Reshaping a minibinder against an Azospirillum FkbM family methyltransferase

A lysine on a β-strand, flanked by hydrophobic side chains and a cluster of acids, marks the site studied here on an FkbM family methyltransferase from Azospirillum. All structures and binding effects came from computer models and their evaluation, not from experiment.

Target sequence: MPNAGAPQWTVRQVSLDREVERLSFEGPFLVKLDTHGTEREILAGAHRVLENCDLLVIEMYNYGEDSRRFPAMCQHVESLGFHCIDMAEPMYRDHDRAFWQVDFFFVRKERPEALYPSFR

Starting 65-residue minibinder: MVKFPYLNPNGEVKEIEVEPSDDEIELAKKALKKYREEKGYGVLIASWDEETKSFKLFPFLKNIR

Predicted complex (target, then binder):
Amino acid sequence: MPNAGAPQWTVRQVSLDREVERLSFEGPFLVKLDTHGTEREILAGAHRVLENCDLLVIEMYNYGEDSRRFPAMCQHVESLGFHCIDMAEPMYRDHDRAFWQVDFFFVRKERPEALYPSFR
Amino acid sequence: MVKFPYLNPNGEVKEIEVEPSDDEIELAKKALKKYREEKGYGVLIASWDEETKSFKLFPFLKNIR
């Protein structure tokens, strides 16, 4: 029987790096984040995974604090060594059709998809 | 067809199928765009197996901070 009080097992959270290590998962990784507000914190605990990540997809928002809106989040992800290669599924709120959220797709900046310089 | 398994919000294992490709990134982009259309959300992680040109699914992770 668990002990009285708040169940400690329900308040323990783990980083992505810790879980991947615990489960002995090996890359290269594909990661998608769509957690509605905790993406920045998840990225902070995922440095090892992200070093071996071929594609990172993050749902980003255009509301709330500036640090969590898509311009700052995109800059943050690029500061981690990534380059944006695509976006998908822009959504617009019903009230006034304002741009609300979109998925951004990133690869490591060293990959050919980020380095090829021509439109064609 | 390349299969990309996932766990939907109801806890059911489902599969996304995409046309094969030697281009990992294009294949992964197709799979993840379909995953979004299937209402997948949360934290998803998988790995690419270059020898088989396919994905290996990791368990969907919960309690990730």

In the starting model, binder residues 42–46 formed backbone hydrogen bonds with target L30, K32 (that lysine) and D34. The binder's helix lay across the neighboring strands, and its tail reached target V14, L16 and E19. Each variant was built on the current lead, initially this design, and its mutations were kept only if it ranked higher.

1. F4Y+A46E+P59L+L61F was predicted to bind far worse. No reliable pose emerged. Binder A46 had paired with target L30, while binder P59 and L61 had touched target F25 and E19. A charge beside the leucine may have been costly, but no single mutation could be blamed.

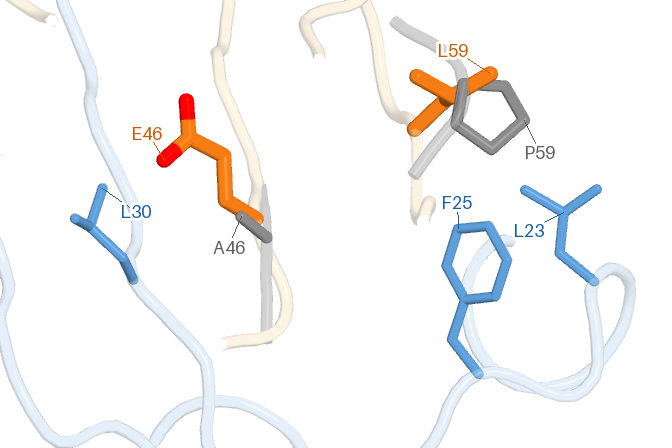
A46E and P59L near target L23, F25 and L30, with old side chains gray, new ones orange and target residues blue. Here and below, any dashes link polar atoms that lie close in one sampled model; the text goes by what most predictions agree on, which may be fewer bonds.

2. D23H+G40K+G42Y+R65L ranked far lower, and the model could not place it with confidence. Binder G42 and R65 had made backbone bonds to target D34 and V14. Replacing two loop glycines may have restricted the approach to D34, outweighing any benefit of removing binder D23's charge near target E113.

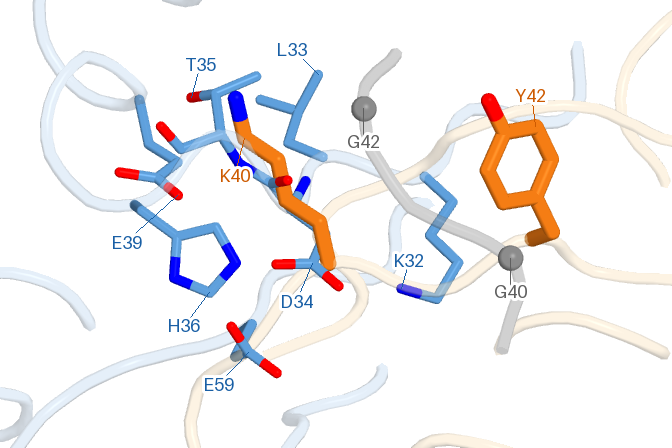
G42Y and G40K, laid onto the earlier pose, near target K32, D34 and H36.

3. With E24I+L32I+A46F+I64P, predicted affinity fell. Binder position 24 left target D54, I32 lost the leucine's contact with target L30, and F46 packed against L30 instead. In the binder's tail, P64 gave up the isoleucine's hold on target V14, L16, E19 and I42.

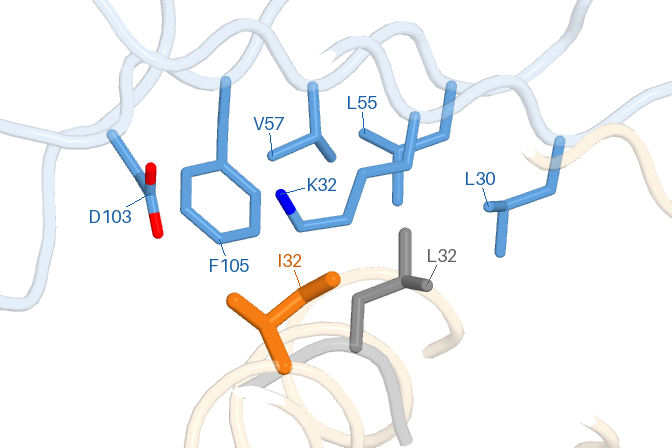
L32I among target L30, K32, V57 and F105.

4. I64P alone was predicted to destabilize the complex. The proline made no lasting target contact, and binder L61 lost target E19. Although binder F60 reached target L16, it apparently could not replace the isoleucine's hydrophobic packing.

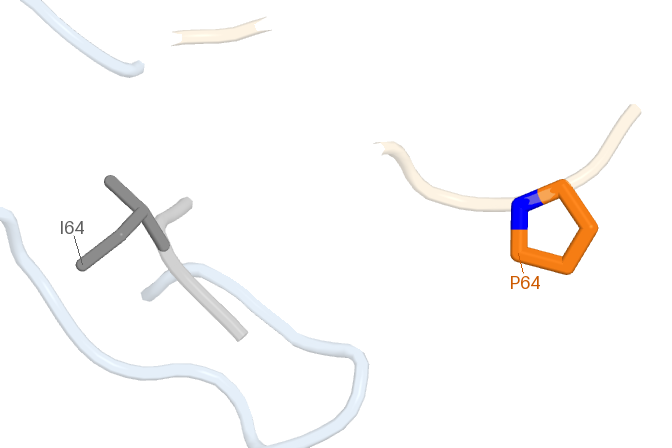
I64P, with the old binder laid onto the new pose and no target residue close enough to draw.

5. Y41K was predicted to bind better and became the current lead. In this binder loop, the tyrosine had only grazed target D34, whereas the lysine lay against target H36 and hydrogen-bonded to it. A flexible, positively charged donor probably suited this polar, acidic edge of the site.

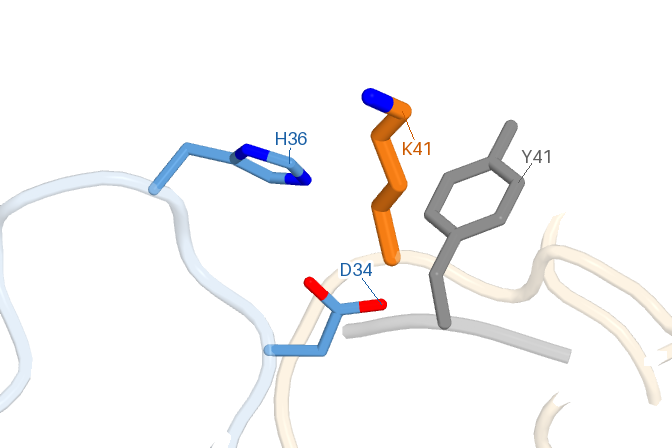
Y41K beside target D34 and H36.

6. L32I+A46F ranked far below the current lead. Binder I32 traded target L30 for F105, and F46 kept the alanine's backbone bond and packing with L30. Binder K33, however, lost its salt bridge to target D86 and its contacts with A88 and F105, suggesting that the helix had shifted.

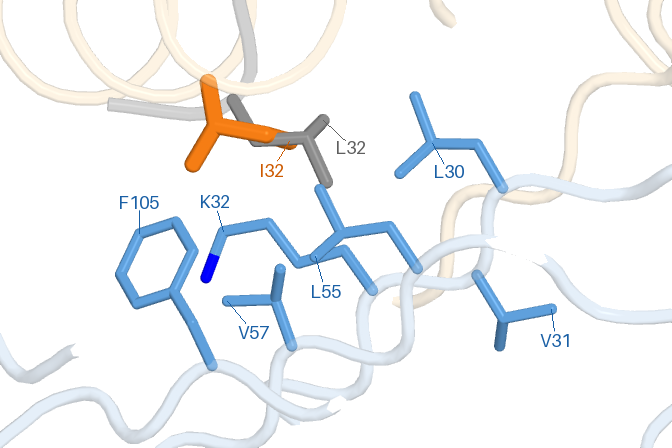
L32I near target L30, K32, V57 and F105.

7. I64P, now on the lead carrying K41, was predicted to bind far worse. The tail position lost target S15, L16, E19 and I42 and found no new partner. The salt bridge from binder K33 to target D86 also disappeared, so the disturbance seemed to extend beyond the tail.

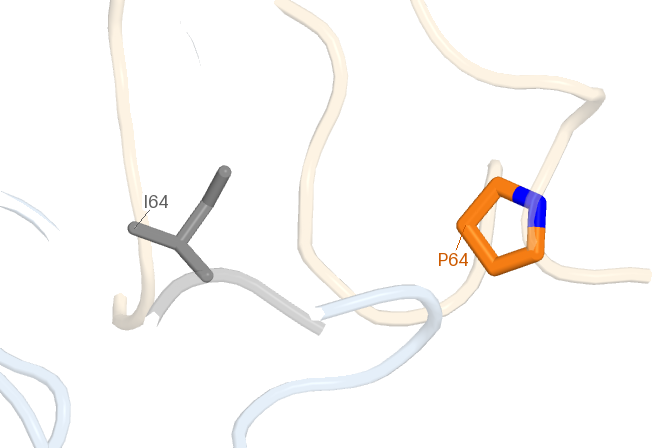
I64P, with the earlier binder overlaid on the new pose and no target residue near enough to show.

8. Predicted affinity fell sharply with A28Q+L32F+R36K+G40Y. Binder Q28 still touched target L30, F32 added target L55, and Y40 made only glancing contacts. Binder R36 had formed salt bridges with target E59, E89 and D103, but lysine missed E89. Arginine's broader charged group may span these acids better, though its role was not isolated.

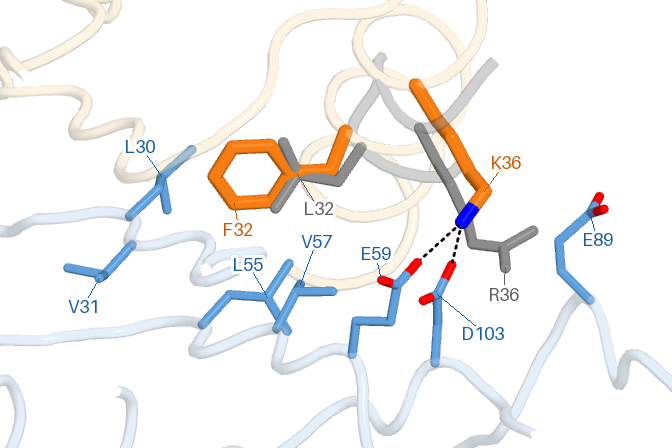
L32F and R36K near target L30, L55, E59, E89 and D103.

9. K29A+L44Y+I45L+F55G was predicted to destabilize the complex severely, leaving no dependable pose. The mutations removed binder K29's salt bridge to target D86 and binder F55's packing against target L30. They also altered the pairing strand, where I45 had rested on target F25, F29 and V31. Glycine in place of an aromatic strand residue could also have weakened the binder's fold.

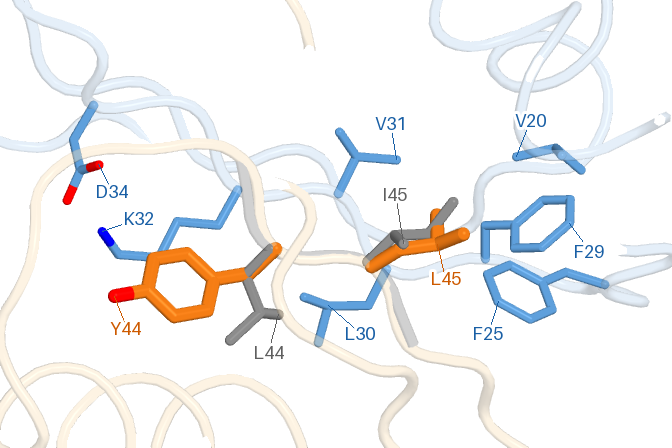
I45L and L44Y near target F25, F29, V31 and K32.

10. K33R+V43I ranked lower. On the binder's strand, I43 kept target L33 and added I42. On its helix, R33 preserved the salt bridge to target D86 but lost the lysine's packing on A88 and F105. Conserving a charge may not be enough when the side chain's hydrocarbon stem also makes contacts.

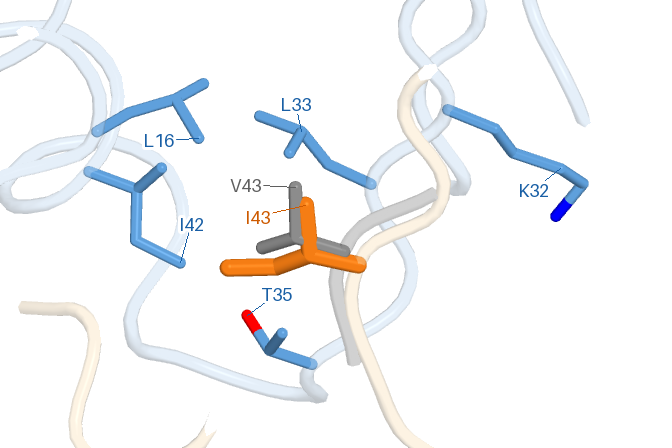
V43I near target L16, L33 and I42.

11. K29M+R36L+I45L+F55L was predicted to bind much worse. Binder M29 and L36 touched more target residues than before, but surrendered their salt bridges to target D86, E59, E89 and D103. Binder L45 lost target V31, while binder L55 stayed on target L30. Covering acids with hydrophobic side chains was probably a poor trade.

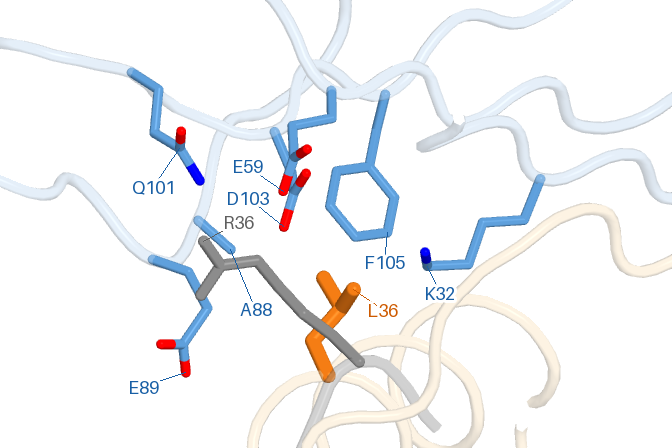
R36L near target K32, E59, E89, D103 and F105.

12. A46F alone caused a large fall in predicted affinity. Like alanine, the phenylalanine bonded to the backbone of target L30 and packed against it, so local contacts did not explain the drop. Farther away, binder N63 and R65 lost their backbone bonds to target V14, and binder K41 lost its packing on target H36. The bulky ring may have changed how the whole binder sat.

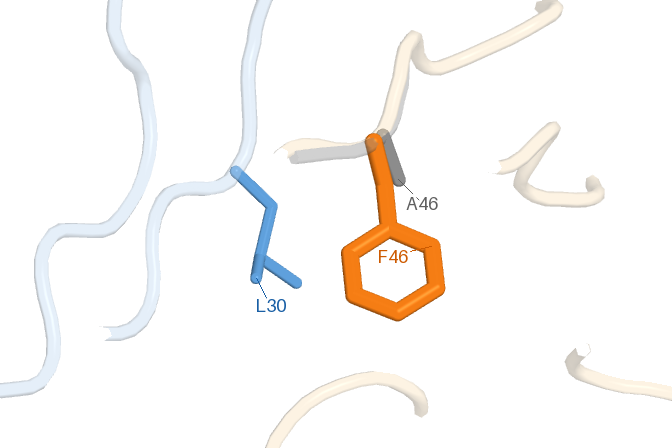
A46F beside target L30.

13. I45V was predicted to bind worse. The shorter side chain on the binder's strand kept target F29 and touched L16, but lost F25 and V31. Binder K33's salt bridge to target D86 also went. Isoleucine's extra carbon probably helped fill this hydrophobic patch.

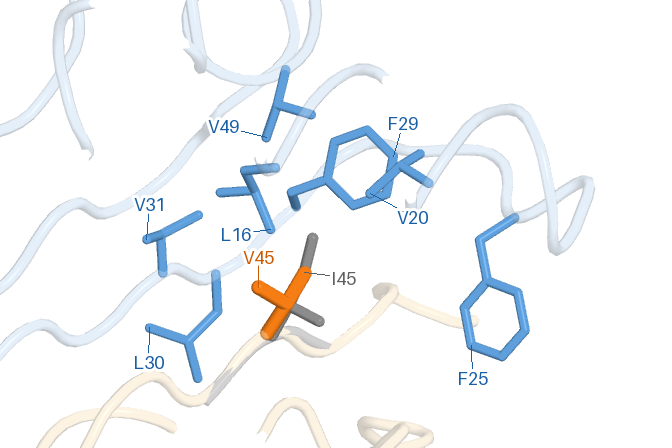
I45V among target L16, F25, F29 and V31.

14. F58L+P59I+F60Q+I64P ranked higher and became the current lead. Binder L58 retained target F25 and F29, I59 packed on F25 where proline had only brushed it, and Q60, like its predecessor, had no stable partner. P64 moved to target T35, and binder I45 picked up target L16, although binder S47 and W48 lost hydrogen bonds. Because I64P alone had been unfavorable, the accompanying strand mutations presumably offset its cost or allowed a different tail arrangement.

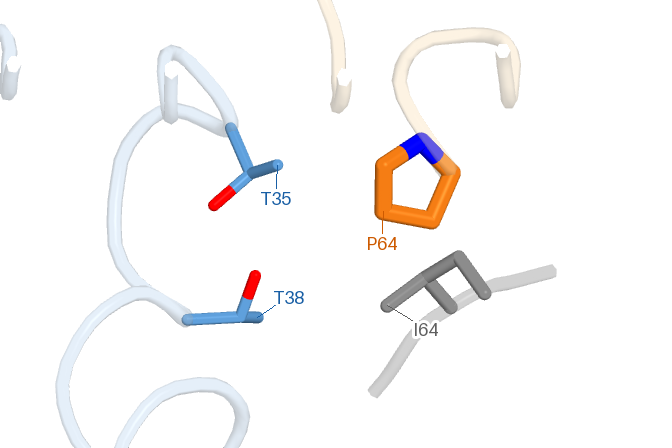
I64P near target T35 and T38, with the old binder laid onto the new pose.

15. D23E+A28T+R36E+L44A ranked far lower and yielded no trustworthy pose. Binder R36 had been paired with target E59 and D103, so glutamate there would be expected to repel them. The variant also trimmed binder L44, whose backbone had bonded to target K32, and changed two other positions, so charge reversal was only a likely contributor.

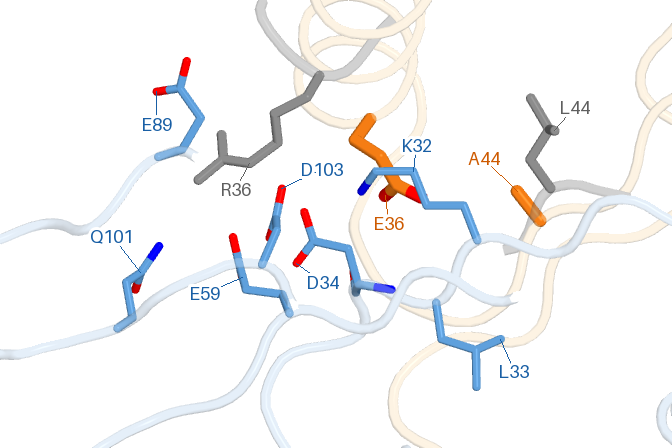
R36E and L44A, laid onto the earlier pose, near target K32, E59, E89 and D103.

16. Predicted affinity rose with L32I+S47R, which became the current lead. On the binder's helix, L32 had been touching target L55 and V57, whereas I32 reached L30, K32, V57 and F105. Binder R47 hydrogen-bonded to the backbone of target E26, which serine had by then barely reached, and binder N63 gained a bond to the backbone of target D34. Either mutation may have helped. L32I's earlier losses had both come alongside A46F, itself unfavorable.

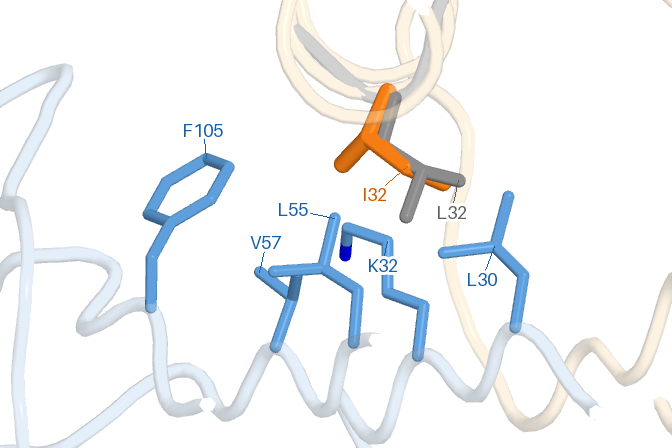
L32I surrounded by target L30, K32, L55, V57 and F105.

17. G42L+A46F was predicted to destabilize the complex strongly. Both binder positions kept their backbone bonds, to target D34 and L30 respectively, but binder E24 lost a salt bridge to target R111 and binder K29 left target L55. The result resembled that of A46F alone, so the effect of G42L remained unclear.

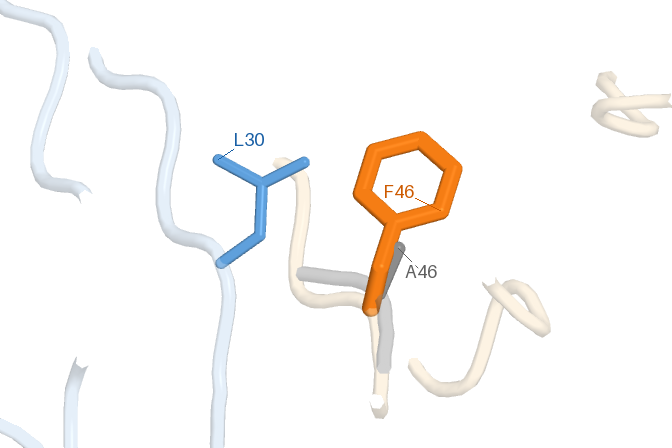
A46F next to target L30.

Variant 16 was the best design overall. Carrying L32I+Y41K+S47R+F58L+P59I+F60Q+I64P, it ranked far higher than the start, with a confidently modelled interface.

Final sequence: MVKFPYLNPNGEVKEIEVEPSDDEIELAKKAIKKYREEKGKGVLIARWDEETKSFKLLIQLKNPR

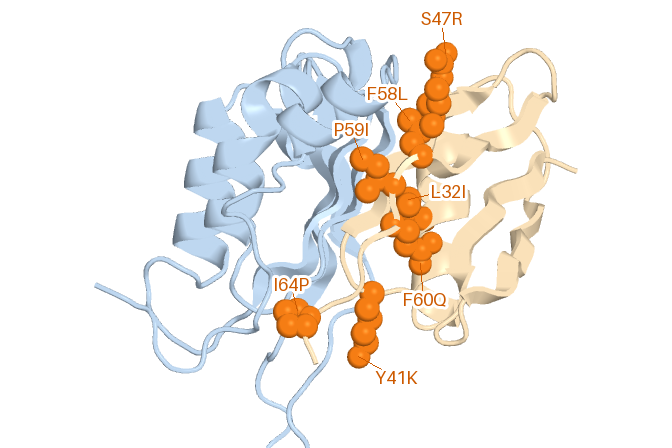
The final complex, with the target pale blue, the binder pale orange and side chains that differ from the start as orange spheres.

The predictions favored a binder whose residues 42, 44 and 46 pair through their backbones with target D34, K32 and L30. Along this strand, they preferred alanine to phenylalanine at 46 and isoleucine to valine at 45, facing target F29 and V31. Aliphatic residues at binder 58 and 59 covered target F25, and isoleucine at binder 32 fitted against target L30, V57 and F105, though these arrived only in combinations.

Around that hydrophobic center, the models favored positive side chains on the binder: K29 and K33 toward target D86, R36 toward target D34, E59 and D103, lysine at 41 near target D34 and H36, and arginine at 47 by the backbone of target E26. Of these, only K41 was tested alone. The predictions argued against bulk at 46, a shorter side chain at 45, proline at 64 without the accompanying strand mutations and, less certainly, hydrophobic or acidic replacements for the basic residues facing the target's acids.